Client: What surface does this minibinder cover? The target is an iron-containing alcohol dehydrogenase from Clostridioides difficile.

Target: MNFNYNLPVNILFGRGRINDVGKEVSKYGKKVLIVTGKNSTKKTGLLDKTIDLLKDSKIEYEVFDRVEQNPLITTIYSGVEIIKSTGCDCVLGLGGGSIMDAAKSIAFSYKNPGDLNDYIFGIRQGEEALPIILVPTTSGTGSEGNCFAVLTNSETKDKKSIKKNSMYAKASILTQNLWLQCQNI

Starting binder: SPERYRDLMTLVKILANVIVSFEVQGQADEPKNRRRYSGFMKLIMKNFGIKDENVLKAMVRKAMDEARAQ

Predicted complex (target, then binder):
Amino acid sequence: MNFNYNLPVNILFGRGRINDVGKEVSKYGKKVLIVTGKNSTKKTGLLDKTIDLLKDSKIEYEVFDRVEQNPLITTIYSGVEIIKSTGCDCVLGLGGGSIMDAAKSIAFSYKNPGDLNDYIFGIRQGEEALPIILVPTTSGTGSEGNCFAVLTNSETKDKKSIKKNSMYAKASILTQNLWLQCQNI
Amino acid sequence: SPERYRDLMTLVKILANVIVSFEVQGQADEPKNRRRYSGFMKLIMKNFGIKDENVLKAMVRKAMDEARAQ
Repeated sequence: MNFNYNLPVNILFGRGRINDVGKEVSKYGKKVLIVTGKNSTKKTGLLDKTIDLLKDSKIEYEVFDRVEQNPLITTIYSGVEIIKSTGCDCVLGLGGGSIMDAAKSIAFSYKNPGDLNDYIFGIRQGEEALPIILVPTTSGTGSEGNCFAVLTNSETKDKKSIKKNSMYAKASILTQNLWLQCQNI
Repeated sequence: SPERYRDLMTLVKILANVIVSFEVQGQADEPKNRRRYSGFMKLIMKNFGIKDENVLKAMVRKAMDEARAQ
């Protein structure tokens, strides 16, 4: 099964669609922040493969691999600091739900200065985010299609969703053979 | 097959999360968005051999309830 569909996220579905990642990123930027997990994408070789595909498309990259489950707001700020220091102009989320939530939130927070809590609680709206590409490595979260991210407040430990129209991915690349261990019992 | 069921549920959850996102933004009933949902449902039915639209609708509603709870 292989198709494209616009939802408004451009869904690229099929085996081998990961080979389109360089082409998709190149539509939106020249230097990408890769937001990924600490271990699994390195162990499977998926991170290295993704980097090679980006290089083939003449895209520079930086890696941010310090994302935890239900990412902390302070982790989001750490990702934003990498963008500020390196000049990344787009964000690639390569991982599960928490990774995709971090990628969306980093892309939003970079373009929207100040306390991210003001945007979470609707005190400030924000309008833009850096372009977002998502490559889910787990099935069944749905985060690759929505404009939400679940974040943890570093001080209170409360979990809150940030919900912004600018947080839709431009494209989500769904390659089924990446979805190992997608259904834990 | 387990792989086809996983693929089906992934697409169902994507659609559900798109609809819930548009609900939160006040955009779920826009004709453009309703056509997007309908087109994606038809694509799912065709690719998975689902003949009863009500079966797929029930799956999507369940996934929407889960998405609203996050």

Consultant: The binder's first helix lies across the target's Phe13, Trp179 and the stretch from Ser139 to Phe148. Its second helix covers the target's N-terminal segment, Met1 to Pro8. All structures and binding effects here are computed predictions, not experimental measurements.

Client: The binder's Phe22 rests against target Pro8 and Tyr168. What does Phe22Tyr do?

Consultant: It ranks worse. Tyrosine keeps both contacts, so they don't explain the drop, though its hydroxyl may be poorly accommodated.

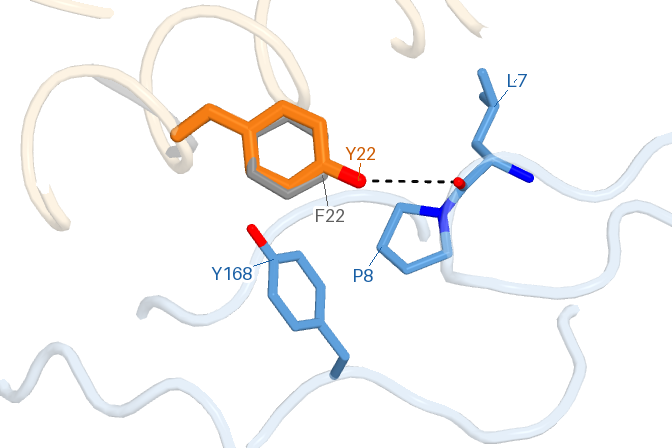
Phe22Tyr near target Pro8 and Tyr168, with the old side chain gray, the new one orange and target residues blue. Dashes in these pictures mark polar contacts in a single prediction; some don't hold up in repeat predictions, and the text doesn't count them.

Client: What about Thr10Asn, Lys13Asn and Asn17Gln together? Thr10 touches target Trp179, while Lys13 and Asn17 hydrogen-bond to target Gly140 and Asn146, respectively.

Consultant: Computed binding is about unchanged. Gln17 adds a hydrogen bond to target Thr141's backbone, but those to Gly140 and Cys147 disappear. Gains and losses may cancel.

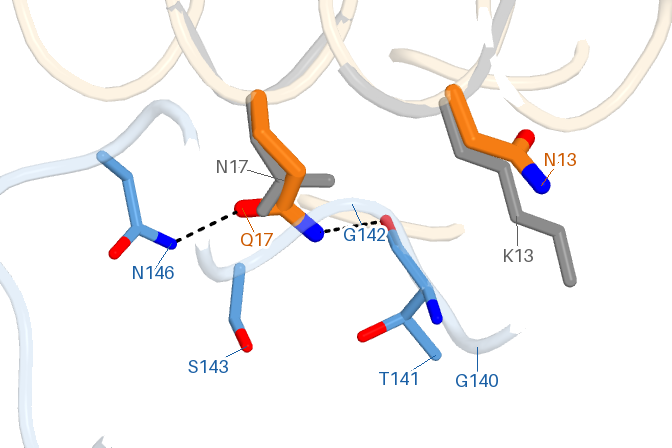
Asn17Gln and Lys13Asn beside target Gly140, Thr141 and Asn146.

Client: And Ser21Thr? The serine hydrogen-bonds to target Cys147's backbone, among Asn146, Phe148 and Tyr168.

Consultant: That is predicted to impair binding. Threonine retains only Phe148, and binder Asn17 loses target Asn146. The extra methyl probably crowds a tight site.

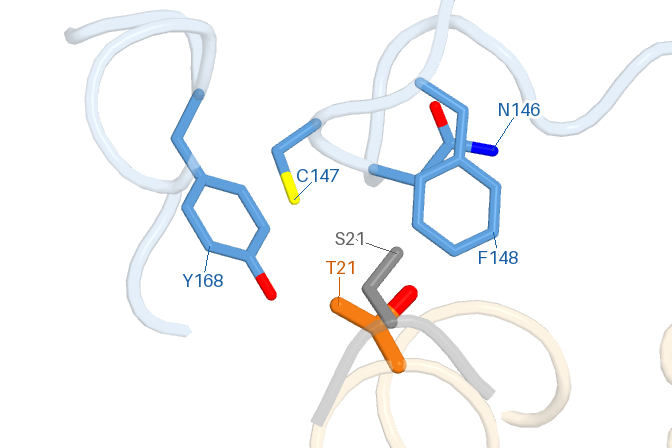
Ser21Thr among target Asn146, Cys147, Phe148 and Tyr168.

Client: Binder Asp7 lies against target Phe13. How does Asp7Trp fare?

Consultant: It underperforms in silico. Tryptophan reaches target Gln176, but contacts with Trp179, Gly140 and Phe148 are lost along the helix, suggesting that its bulk shifts the binder.

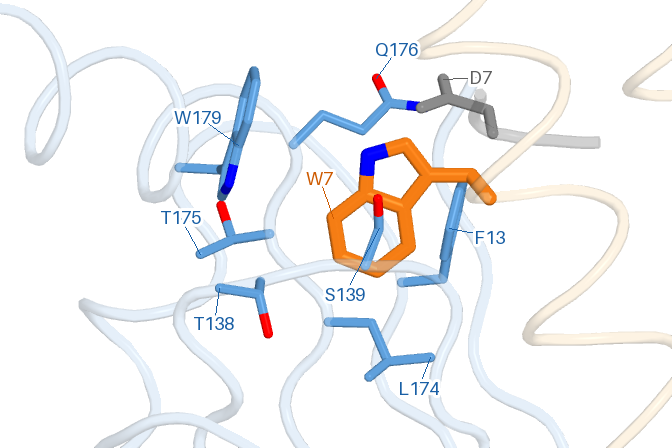
Asp7Trp near target Phe13, Gln176 and Trp179.

Client: Leu11 touches target Phe3 and Phe13. What happens with Leu11Glu?

Consultant: The design ranks far worse, and no reliable bound arrangement emerges. Burying a charge between two aromatic rings is probably costly.

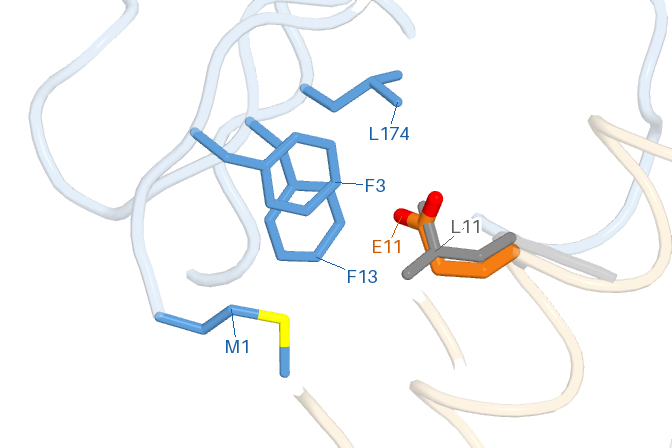
Leu11Glu laid onto the earlier design's pose, near target Phe3 and Phe13.

Client: Suppose Leu11Ile and Ser21Glu, at those same sites, accompany Arg36Lys. Arg36 touches target Leu7 and Pro8, and its backbone hydrogen-bonds to Tyr5.

Consultant: Computed binding goes down sharply. Ile11 keeps both target rings, Glu21 forms a salt bridge with target Lys163, and Lys36 bonds to target Asn6. Losing hydrogen bonds to target Cys147 and Asn146 may outweigh the gains, but no mutation can be blamed individually.

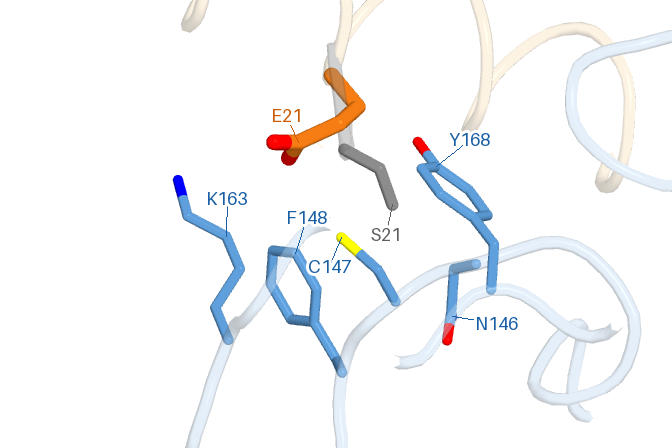
Ser21Glu near target Cys147, Lys163 and Tyr168.

Client: What about Arg36Met alone, at that position beside target Tyr5, Leu7 and Pro8?

Consultant: It is computed to be unfavorable. Methionine preserves those contacts, yet binder Ser21 loses its bond to target Cys147. A polar side chain may suit this position better.

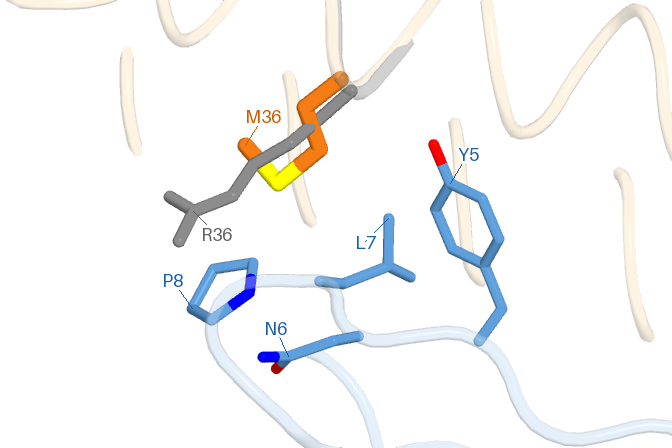
Arg36Met beside target Tyr5, Leu7 and Pro8.

Client: How does Thr10Leu do, replacing the threonine against target Trp179?

Consultant: It ranks worse. Leucine contacts target Leu174 instead of Trp179, so the added hydrophobic bulk apparently doesn't make up for leaving the ring.

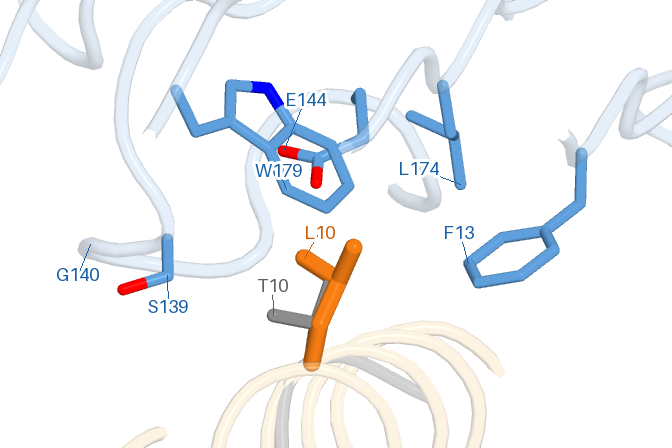
Thr10Leu near target Leu174 and Trp179.

Client: Now Asp7Met with Arg36Gln, changing the residues at target Phe13 and at Tyr5, Leu7 and Pro8?

Consultant: The pair is predicted to impair binding greatly. Gln36 bonds to target Asn6's backbone and Met7 reaches target Gln176, but binder Arg6 loses Trp179 and Ser21 its Cys147 bond. The Arg6 loss echoes Asp7Trp, hinting at trouble with bulk there, though the effects aren't separated.

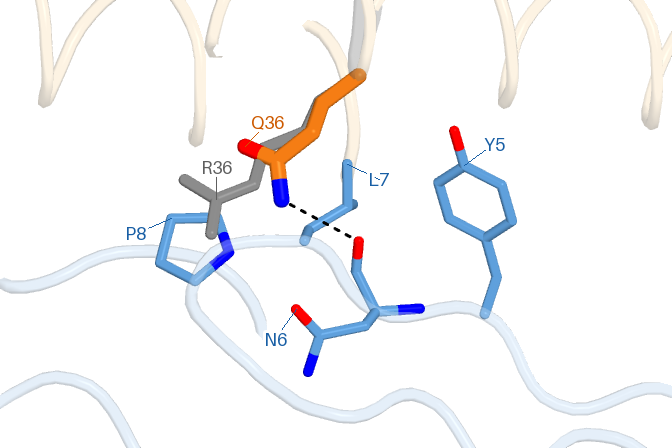
Arg36Gln alongside target Tyr5, Asn6 and Leu7.

Client: Binder Phe40 covers target Phe3, Tyr5 and Leu7, with a backbone hydrogen bond to Tyr5. What about Phe40Glu?

Consultant: It underperforms badly in silico. Glutamate bonds to target Asn6 but leaves Phe3, and both backbone bonds to Tyr5 vanish. This hydrophobic patch probably needs nonpolar cover.

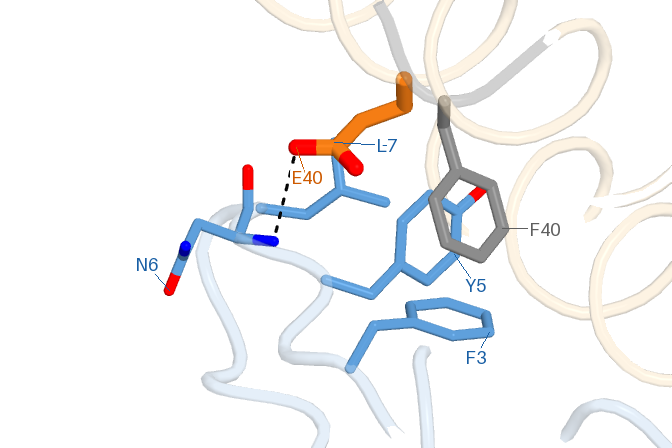
Phe40Glu against target Phe3, Tyr5, Asn6 and Leu7.

Client: Consider Lys46Arg, Asn47Leu and Ala67Val. Asn47 touches target Met1; the others have no consistent target contact.

Consultant: This design ranks better and becomes the running best. Leu47 meets both target Met1 and Phe3, Val67 grazes target Phe148, and Arg46 still has no lasting contact. Binder Thr10 also gains a hydrogen bond to target Ser139. Leucine's nonpolar cover is a plausible reason, though it isn't isolated.

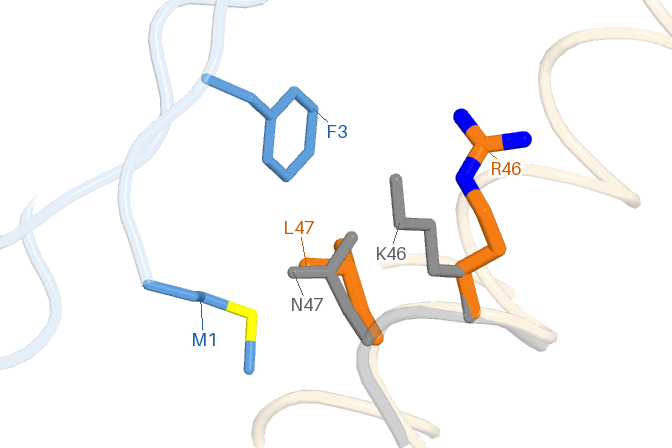
Asn47Leu and Lys46Arg, with target Met1 and Phe3.

Client: On that design, what do Leu11Ala and Val18Leu do? Leu11 meets target Phe3 and Phe13; Val18 meets Leu7 and Gly145.

Consultant: Computed binding goes down steeply. Ala11 makes no stable contact, while Leu18 trades target Gly145 for Pro8 and Tyr168. A gap at 11, crowding at 18, or both could be responsible.

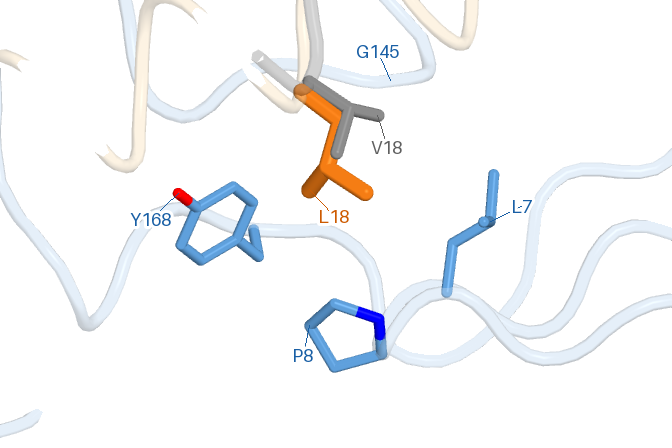
Val18Leu among target Leu7, Pro8, Gly145 and Tyr168.

Client: And Arg6His, Arg36Lys and Val67Arg? Arg6 touches target Ser139 and Trp179, Arg36 spans target Tyr5 to Pro8, and Val67 brushes Phe148.

Consultant: The combination is computed to be strongly unfavorable. His6 bonds to target Ser139 and Arg67 leans on Phe148, but His6 leaves Trp179 and Lys36 leaves Leu7 and Pro8. That lost packing may contribute, as may binder Asn17's broken bond to target Asn146.

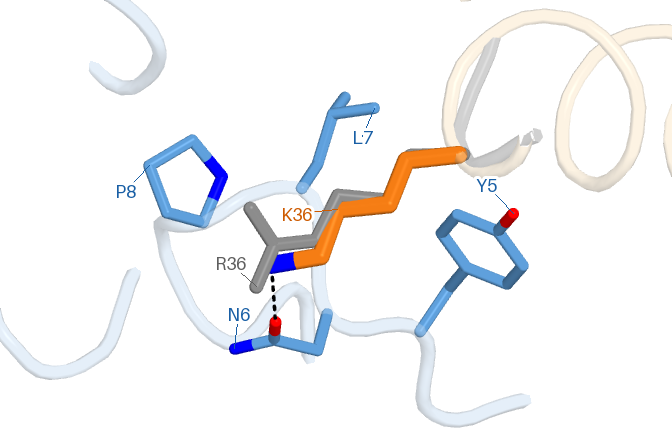
Arg36Lys beside target Tyr5, Asn6, Leu7 and Pro8.

Client: Binder Leu43 sits against target Phe3 and Tyr5. How about Leu43Tyr?

Consultant: It ranks worse than the running best. Tyrosine keeps both partners, but binder Arg36 loses its hydrogen bonds to target Tyr5 and Asn6, with Gly39 bonding to Tyr5 instead. The larger ring probably displaces the second helix.

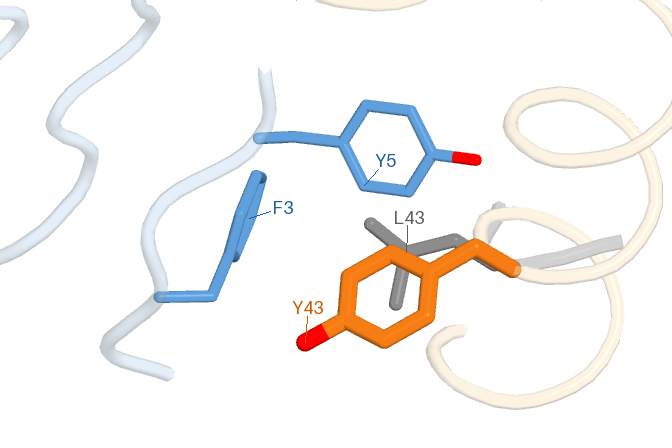
Leu43Tyr against target Phe3 and Tyr5.

Client: What about Phe22Leu with Arg36Gln? Phe22 touches target Pro8 and Tyr168, and Arg36 still spans target Tyr5 to Pro8.

Consultant: The pair outperforms the running best in silico and replaces it. Leu22 keeps only Pro8, Gln36 bonds to target Asn6's backbone, and binder Ile14 and Val18 gain target Ile11 and Pro8, respectively. Smaller side chains may let the helices settle closer. Gln36 also appeared in the poorly ranked Asp7Met design, so context seems to matter, and neither mutation earns sole credit.

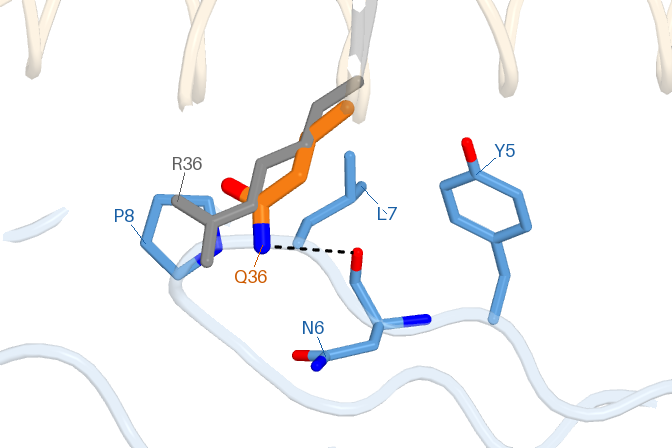
Arg36Gln near target Tyr5, Asn6, Leu7 and Pro8.

Client: Binder Tyr37 only skims target Leu7. What does Tyr37Thr do?

Consultant: It is predicted to improve binding and is carried forward. Threonine also just skims Leu7, so local contacts don't explain the gain. A distant salt bridge appears between binder Glu3 and target Arg15, perhaps through a small shift in pose.

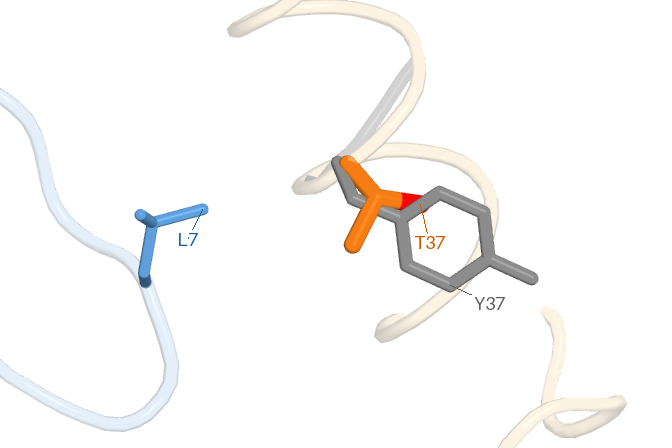
Tyr37Thr near target Leu7.

Client: Which design is best overall?

Consultant: That one, carrying Phe22Leu, Arg36Gln, Tyr37Thr, Lys46Arg, Asn47Leu and Ala67Val. It ranks far better than the start, with a confidently predicted interface.

Final binder: SPERYRDLMTLVKILANVIVSLEVQGQADEPKNRRQTSGFMKLIMRLFGIKDENVLKAMVRKAMDEVRAQ

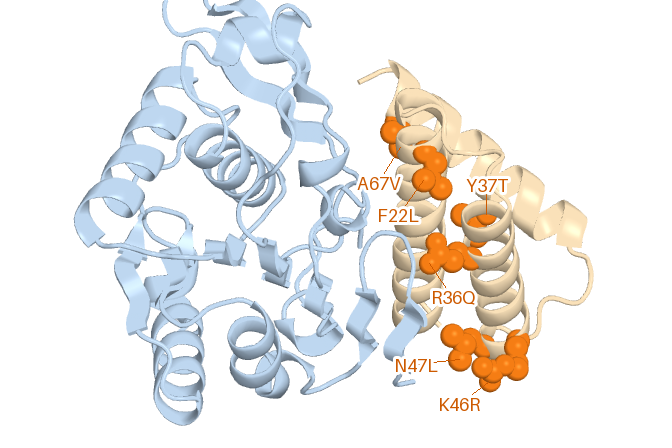
The final complex, with the target pale blue, the binder pale orange and side chains that differ from the start as orange spheres.

Client: So what does this target want from a binder?

Consultant: The predictions favor nonpolar cover for the target's N-terminal segment and Phe13, supplied by binder Leu11, Phe40, Leu43 and probably Leu47. Along the target's Ser139 to Cys147 stretch, they favor compact hydrogen-bonding residues: binder Thr10, Asn17 and especially Ser21. Binder Gln36 supplies a polar partner for target Asn6, in a design with Leu22 against Pro8, and the small Thr37 is preferred to tyrosine.

They disfavor negative charge at binder positions 11 and 40, and larger side chains at 7, 10, 21, 22 and 43. Extra contacts seem to offer little when they cost the hydrogen bonds to target Tyr5, Asn146 or Cys147.